Student: The target is oligoribonuclease.

Target sequence: MLAWMDLEMTGLEPDRHVIVEIATIITDDHLAVIAEGPDLVLGATEEQLSQMGDFVTQMHTKSGLLEAIRASTITMADAERATLAFLRQHISEPATVPLCGNSIGTDRRFLQHYMPELESFFHYRNVDVSTIKELARRWHPDVLASMPEKETNHRALDDIRESIAELAHYRDQLFTRPPSE

Starting binder: SEREKREEKIEDLAAEALDALYIVATQKYKMNPTEKDYKEAIASSRAQFKKFLEKRKGLMSDKLRKKLESMLDEKLAEIKKAFDEIKAEKAAQ

Structure prediction before any mutation:
């Protein structure tokens, strides 16, 4: 079982920036979706939003996320509880399932800062699709170039689906298949 | 007993699931406050909790199942109250 996550943030520095969207998906080991978790948009103050640079502001405005943030009253604590409730329905033992995503190390830094109970629920090992992407760029650029074009909309749940599809592409193109029994 | 420990865990999971359904339903309605979204949020909450109960059907007594169904009814009433408050706030703007 694999636990997939994506965060949207106001920037990349956990001590200055905040989480504004969190989504989760659980798959089996073969990337088939078992369950989709909640996609939660968190509230942020105007002072917190002022920490966004022009690029991040433009991105969240275009995606519709900025309007949703301003309308939201969901706190970090609310988002952590709802996400843990989803994970616990499917994963009975803490610290047994790896955290999966794209550049997932950044997500862990934010979780350690803002949602430490959620961060500690995952196994400490990651499945980071960006690691495979960097290897493909260097060793198999043809496989990277053959990636289906993504419809990136910078919304957390859709970005998870794109990450799963990306890893499935690398599985099919870069990894040898185990023998059939 | 092992049955009592198992049923206590199921009840704790149910309480967590119902709290999460409240958060999700009220967020969704607040962002798009239409009668359609209200009906969809209520139906989605029932469907998700029905799946929770079906996955655990053979693991709980009839007494526990009825208690969990009552907890769902109470949570849906709380969600409806929150929707009414959101609707009233929007109308005052």
């Amino acid at each position: 079982m694999l636990a997939w996550m994506d965060l949207e943030m106001t920037g990349l520095e956990p001590d200055r920036h905040v989480i504004v969207e969190i989504a989760t998906i659980i798959t089996d080991d073969h990337l088939a979706v078992i369950a989709e978790g909640p996609d939660l948009v968190l509230g942020a103050t105007e002072e917190q939003l002022s920490q966004m640079g022009d690029f991040v502001t433009q991105m969240h405005t275009k995606s519709g996320l900025l309007e949703a943030i301003r309308a939201s009253t969901i706190t970090m604590a609310d988002a952590e509880r709802a996400t843990l409730a989803f994970l616990r329905q499917h994963i009975s033992e803490p610290a047994t399932v790896p955290l999966c995503g794209n550049s997932i190390g950044t997500d862990r830094r934010f979780l350690q800062h803002y949602m430490p109970e959620l961060e500690s629920f995952f196994h400490y090992r990651n499945v980071d699709v960006s690691t495979i992407k960097e290897l493909a760029r260097r060793w198999h650029p043809d496989v990277l170039a053959s990636m289906p074009e993504k419809e990136t909309n910078h919304r957390a749940l859709d970005d998870i689906r794109e990450s799963i599809a990306e890893l499935a592409h690398y599985r099919d193109q870069l990894f040898t298949r185990p023998p059939s029994e | 007993s092992e049955r009592e420990k198992r049923e206590e865990k199921i009840e704790d999971l149910a309480a967590e699931a119902l709290d999460a359904l409240y958060i999700v339903a009220t967020q969704k309605y607040k962002m798009n406050p239409t009668e359609k979204d209200y009906k969809e949020a209520i139906a989605s909450s029932r469907a998700q909790f029905k799946k929770f109960l079906e996955k655990r059907k053979g693991l709980m007594s009839d007494k526990l199942r009825k208690k969990l169904e009552s907890m769902l009814d109470e949570k849906l009433a709380e969600i409806k109250k929150a929707f009414d408050e959101i609707k009233a706030e929007k109308a005052a703007q």

Tutor: Every structure and binding outcome here is computed rather than measured.

Student: The binder's K87, in helix 3, makes no lasting target contact. What does K87L do to binding?

Tutor: Nothing notable is predicted. Leucine also stays off the target, so the starting design remains the current lead.

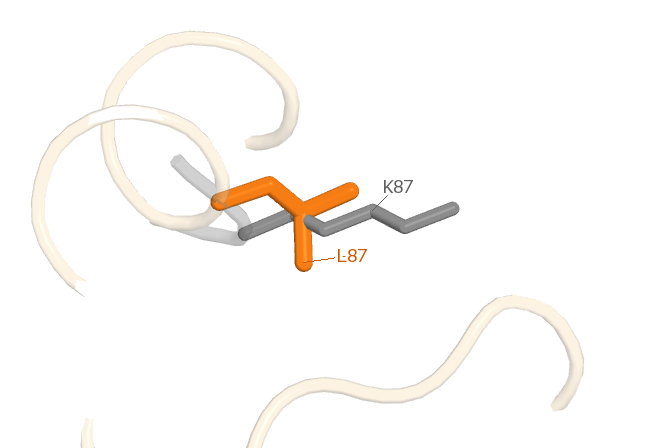
K87L, with the old side chain gray and the new one orange; target residues, blue in close-ups, are too distant to appear. Only one of the repeated predictions is pictured each time, with dashes for its possible hydrogen bonds; only those that persist from model to model count as bonds in the text.

Student: In binder helix 1, E16 rests against target A85 and forms a salt bridge with R88, while A17 grazes target A85 and Q89. Does E16Q with A17R leave affinity intact?

Tutor: No, predicted affinity drops sharply. The mutant cannot be placed reliably, so its contacts are unknown. Arginine may be too bulky for position 17, but this pair doesn't isolate it.

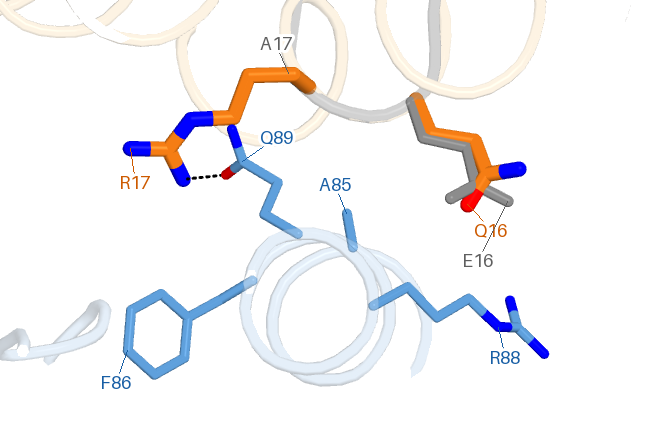
E16Q and A17R, with target A85, F86, R88 and Q89.

Student: Binder I23 lies against target I74 and D78, and binder M31 against target A68. Would you expect I23R with M31L to loosen the hold?

Tutor: Yes, the modelled hold loosens greatly, and no dependable arrangement emerges. Putting a charge against the target's nonpolar I74 is a plausible cause.

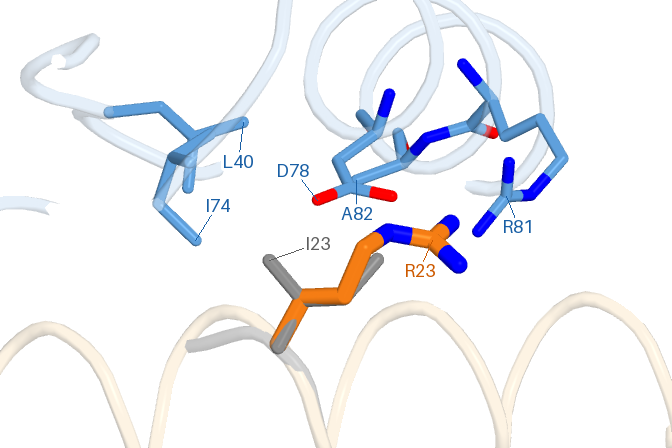
I23R laid onto the current lead's pose, with target L40, I74, D78, R81 and A82.

Student: Binder Q27 hydrogen-bonds to the backbone of target D39 and V41 and touches L40 and I74. Is Q27W stronger, weaker or unchanged?

Tutor: Weaker, by prediction. Tryptophan meets target V41, S72 and I74, but the backbone bonds vanish, and binder E16 leaves target A85. Glutamine's amide both donates and accepts hydrogen bonds, which bulk apparently cannot replace.

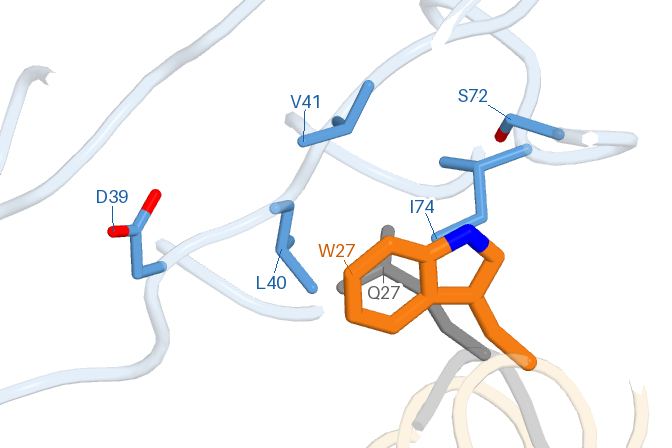
Q27W, with target D39, L40, V41, S72 and I74.

Student: Binder K30 only brushes target A71 and T73. What is the expected outcome of K30R?

Tutor: Probably improved binding, so this becomes the current lead. Arginine settles against target T73, perhaps helped by its broad, flat tip, and binder D19 gains a salt bridge with target R81.

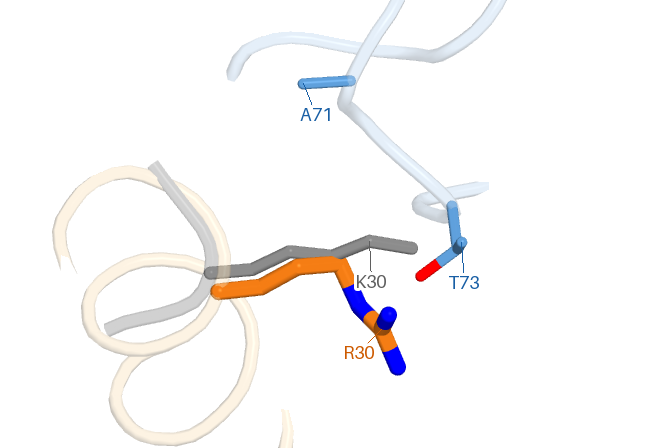
K30R, with target A71 and T73.

Student: Binder A17 skims target A85 and Q89, and binder A20 touches target A82. Should I expect A17V with A20M to boost binding?

Tutor: Yes, a boost is predicted, and both carry forward. Valine contacts target Q89, while methionine spans P38, A82, A85 and F86. The larger side chains seem to fill spare room, outweighing contacts lost between binder E16 and target A85, and binder M31 and target A71.

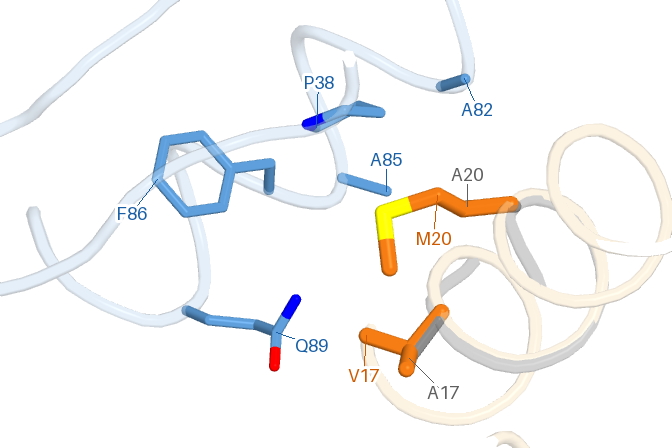
A17V and A20M, with target P38, A82, A85, F86 and Q89.

Student: From those contacts, what does V17H with M20Y do to binding?

Tutor: It greatly weakens predicted binding. Histidine still meets target Q89, and tyrosine keeps P38, A82 and A85 but misses F86. Binder R56 also loses its hydrogen bond to the target's Q89 backbone. Rigid rings may fit poorly here, though either substitution could be responsible.

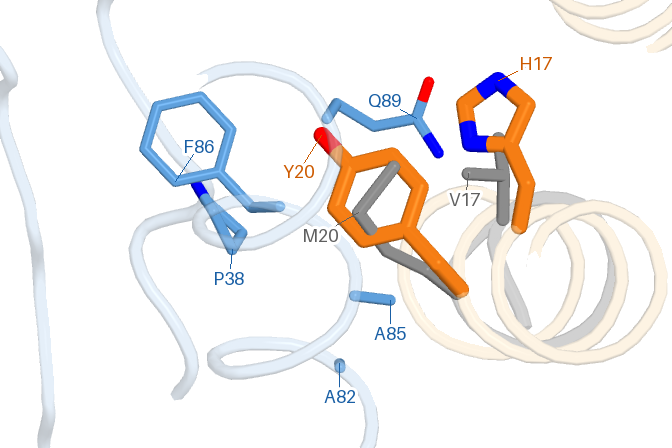
V17H and M20Y, with target P38, A82, A85, F86 and Q89.

Student: Binder E16 pairs with target R88, and binder V24 sits against target P38. Does E16L with V24R leave affinity intact?

Tutor: No, computed affinity drops. Arginine hydrogen-bonds to the backbone of target E36 and G37, but leucine only grazes A85 and R88, and binder M20, I23 and R30 each lose some packing. Depriving R88 of a polar partner may contribute.

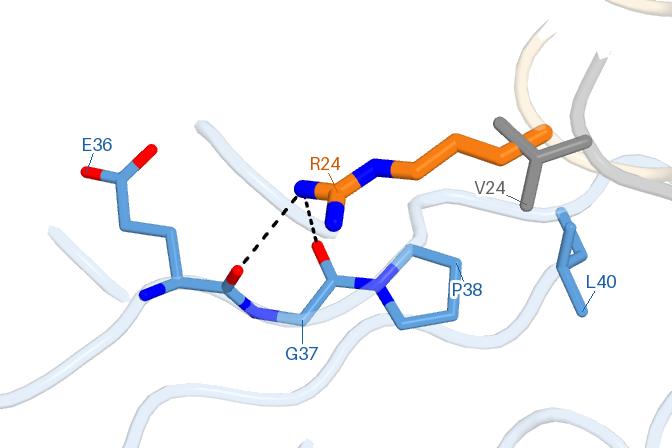
V24R, with target E36, G37, P38 and L40.

Student: In the current lead, binder D19 has no stable target contact. Would D19E loosen the hold?

Tutor: No, the predicted hold is about the same. The longer glutamate just reaches target R81, apparently too lightly to matter.

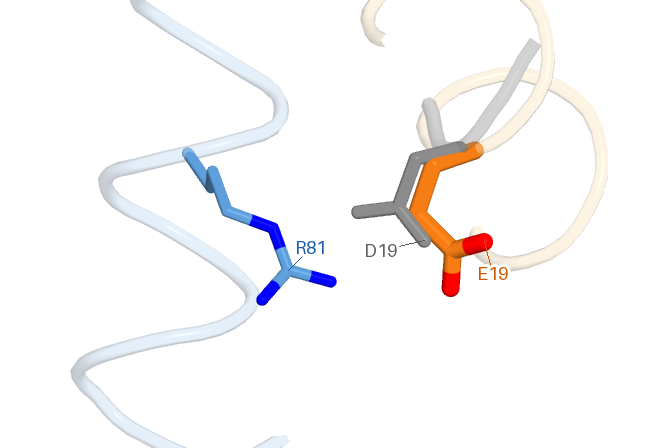
D19E, with target R81.

Student: Binder I23 contacts target I74 and D78, and binder M31 contacts target A68. Is I23Y with M31Y stronger, weaker or unchanged?

Tutor: A weaker predicted binder. Both tyrosines keep those contacts, Y23 adding a hydrogen bond to target D78 and Y31 reaching target E67, while binder M20 loses target A85. The contacts don't clearly explain the decline.

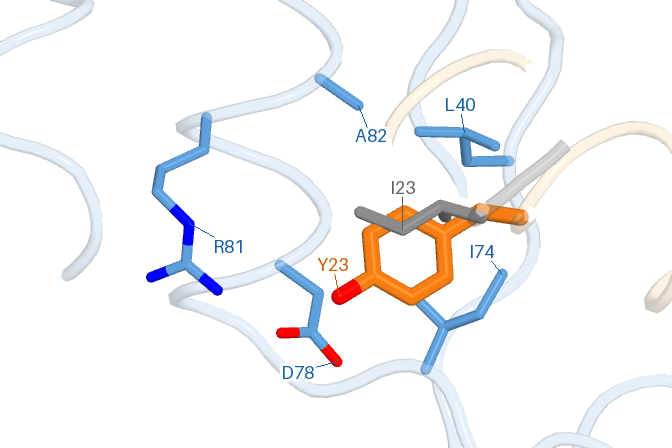
I23Y, with target L40, I74, D78, R81 and A82.

Student: F52, in binder helix 2, leans on target Q89. What should I expect from F52K?

Tutor: Diminished binding is expected. Lysine still touches Q89 and even hydrogen-bonds to it. Perhaps the ring gives better nonpolar cover or supports the binder's own fold.

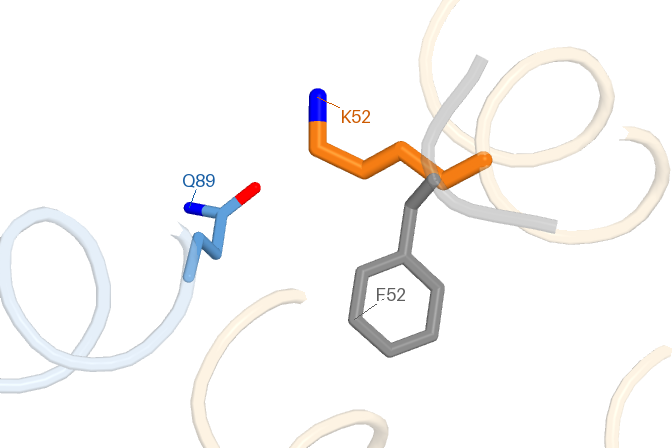
F52K, with target Q89.

Student: Binder L13 rests against target R88. Should I expect L13K to boost binding?

Tutor: No, expect a decline. Lysine hardly reaches R88, plausibly because like charges repel, and binder R56 loses its bond to the target's Q89 backbone.

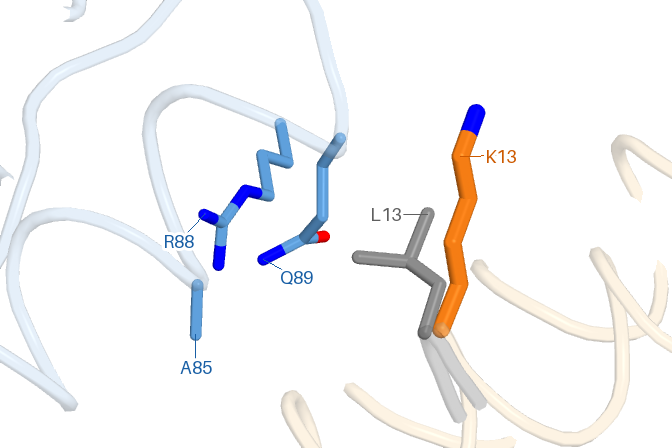
L13K, with target A85, R88 and Q89.

Student: Neither binder D19 nor K63, in helix 3, holds a target contact. What does D19E with K63E do?

Tutor: Predicted binding holds steady, and neither is kept. E19 brushes target R81 and E63 stays clear, so the interface seems little affected, although binder M31 picks up target A71.

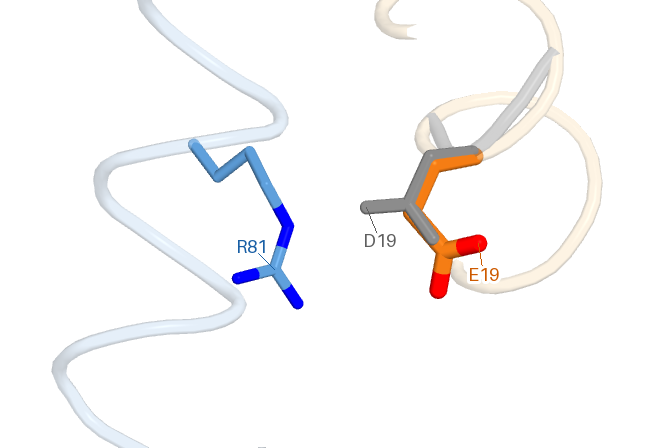
D19E in the double mutant, with target R81.

Student: Binder M20 covers target P38, A82, A85 and F86, while binder D19 lacks a steady partner. Does D19E with M20A leave affinity intact?

Tutor: No, modelled affinity drops. E19 contacts target R81, but alanine retains only A82, and binder Q27 loses target D39 and L40. Since D19E alone is neutral, removing methionine is the likely cause.

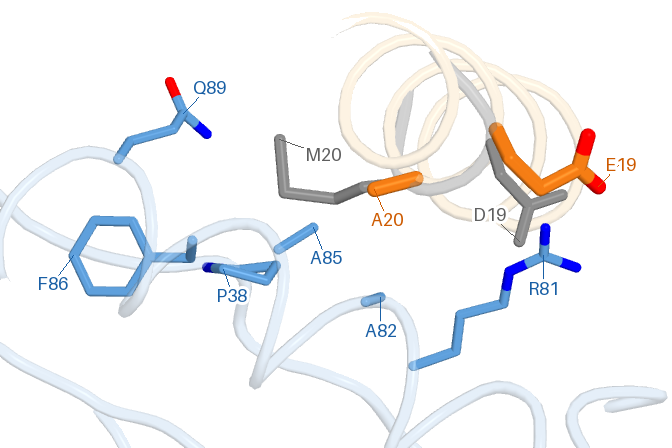
M20A and D19E, with target P38, R81, A82, A85, F86 and Q89.

Student: Binder M31 touches target A68, while binder K36 has no regular contact. Would M31L with K36E loosen the hold?

Tutor: No, the computed hold is essentially unchanged, and the current lead stays. Leucine keeps target A68, and binder E36 makes no contact. This tolerance points to I23R as the trouble in the earlier mutant containing M31L.

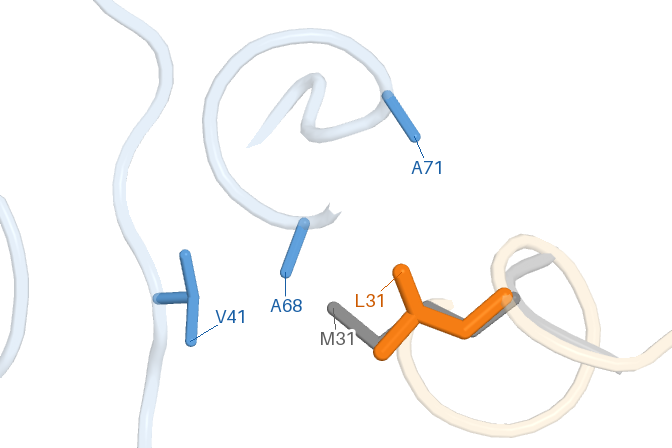
M31L, with target V41, A68 and A71.

Student: Binder M20 fills the patch around target P38 and F86. Is M20R stronger, weaker or unchanged?

Tutor: Much weaker, by prediction. Arginine covers the same residues and hydrogen-bonds to target Q89, which binder V17 no longer touches. Burying a charge in a nonpolar patch probably costs more than that bond returns.

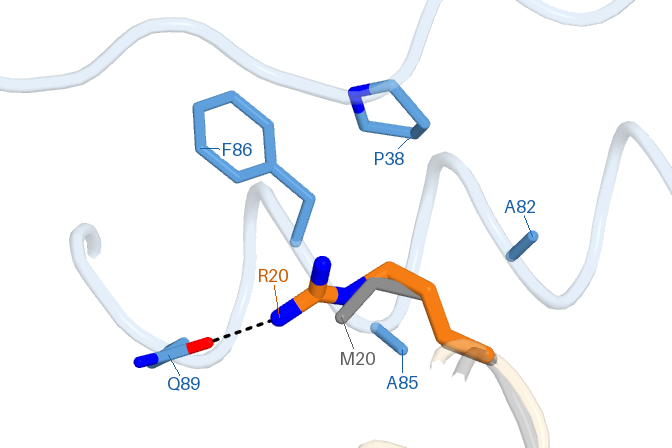
M20R, with target P38, A82, A85, F86 and Q89.

Student: Binder E16 forms its salt bridge with target R88, and binder D37, in helix 2, has no persistent contact. What is the expected outcome of E16Q with D37V?

Tutor: Improved binding is predicted, making this the current lead. Glutamine hydrogen-bonds to target R88, valine stays off the target, and binder M31 gains target S72. Neither substitution can take sole credit, and the contacts offer no clear explanation. The result does suggest that A17R is the harmful partner in the earlier E16Q mutant.

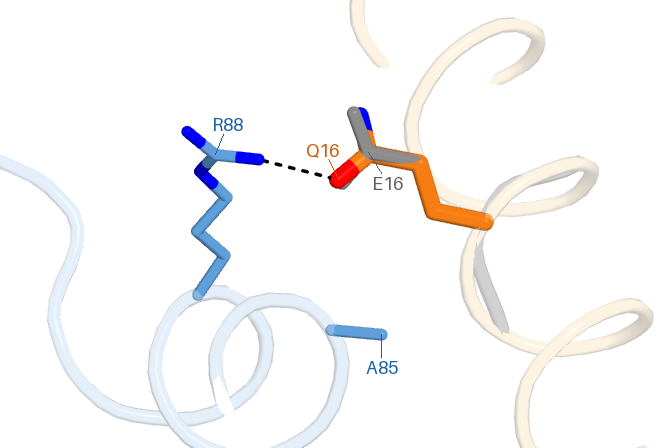
E16Q, with target A85 and R88.

Student: Which design is best overall?

Tutor: This one, combining E16Q, A17V, A20M, K30R and D37V. It is predicted to bind far better than the start, with a confidently modelled interface.

Final binder: SEREKREEKIEDLAAQVLDMLYIVATQKYRMNPTEKVYKEAIASSRAQFKKFLEKRKGLMSDKLRKKLESMLDEKLAEIKKAFDEIKAEKAAQ

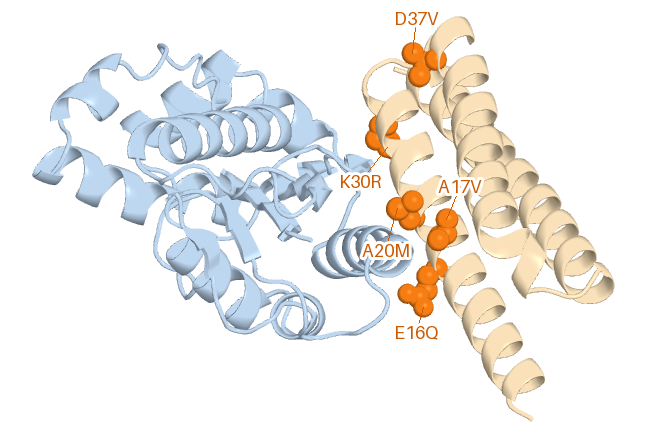
The final complex, with the target pale blue, the binder pale orange and side chains that differ from the start as orange spheres.

Student: What does this target want from a binder?

Tutor: The predictions favor a largely nonpolar face on binder helix 1: flexible M20 across target P38, A82, A85 and F86, compact V17 beside target Q89, I23 against target I74, and L13 along target R88.

Around that face, they favor binder Q27 bonding to the target backbone, R30 against target T73, and a polar residue at 16, not necessarily charged, for target R88. From helix 2, aromatic F52 covers target Q89 while R56 bonds to its backbone.

They disfavor positive charge at binder positions 13, 20 and 52, and probably 17 and 23, along with alanine at 20 and tryptophan at 27. Mutants with paired rings at 17 and 20, or 23 and 31, also fare worse. An added hydrogen bond seems a poor trade for a well-fitting nonpolar side chain.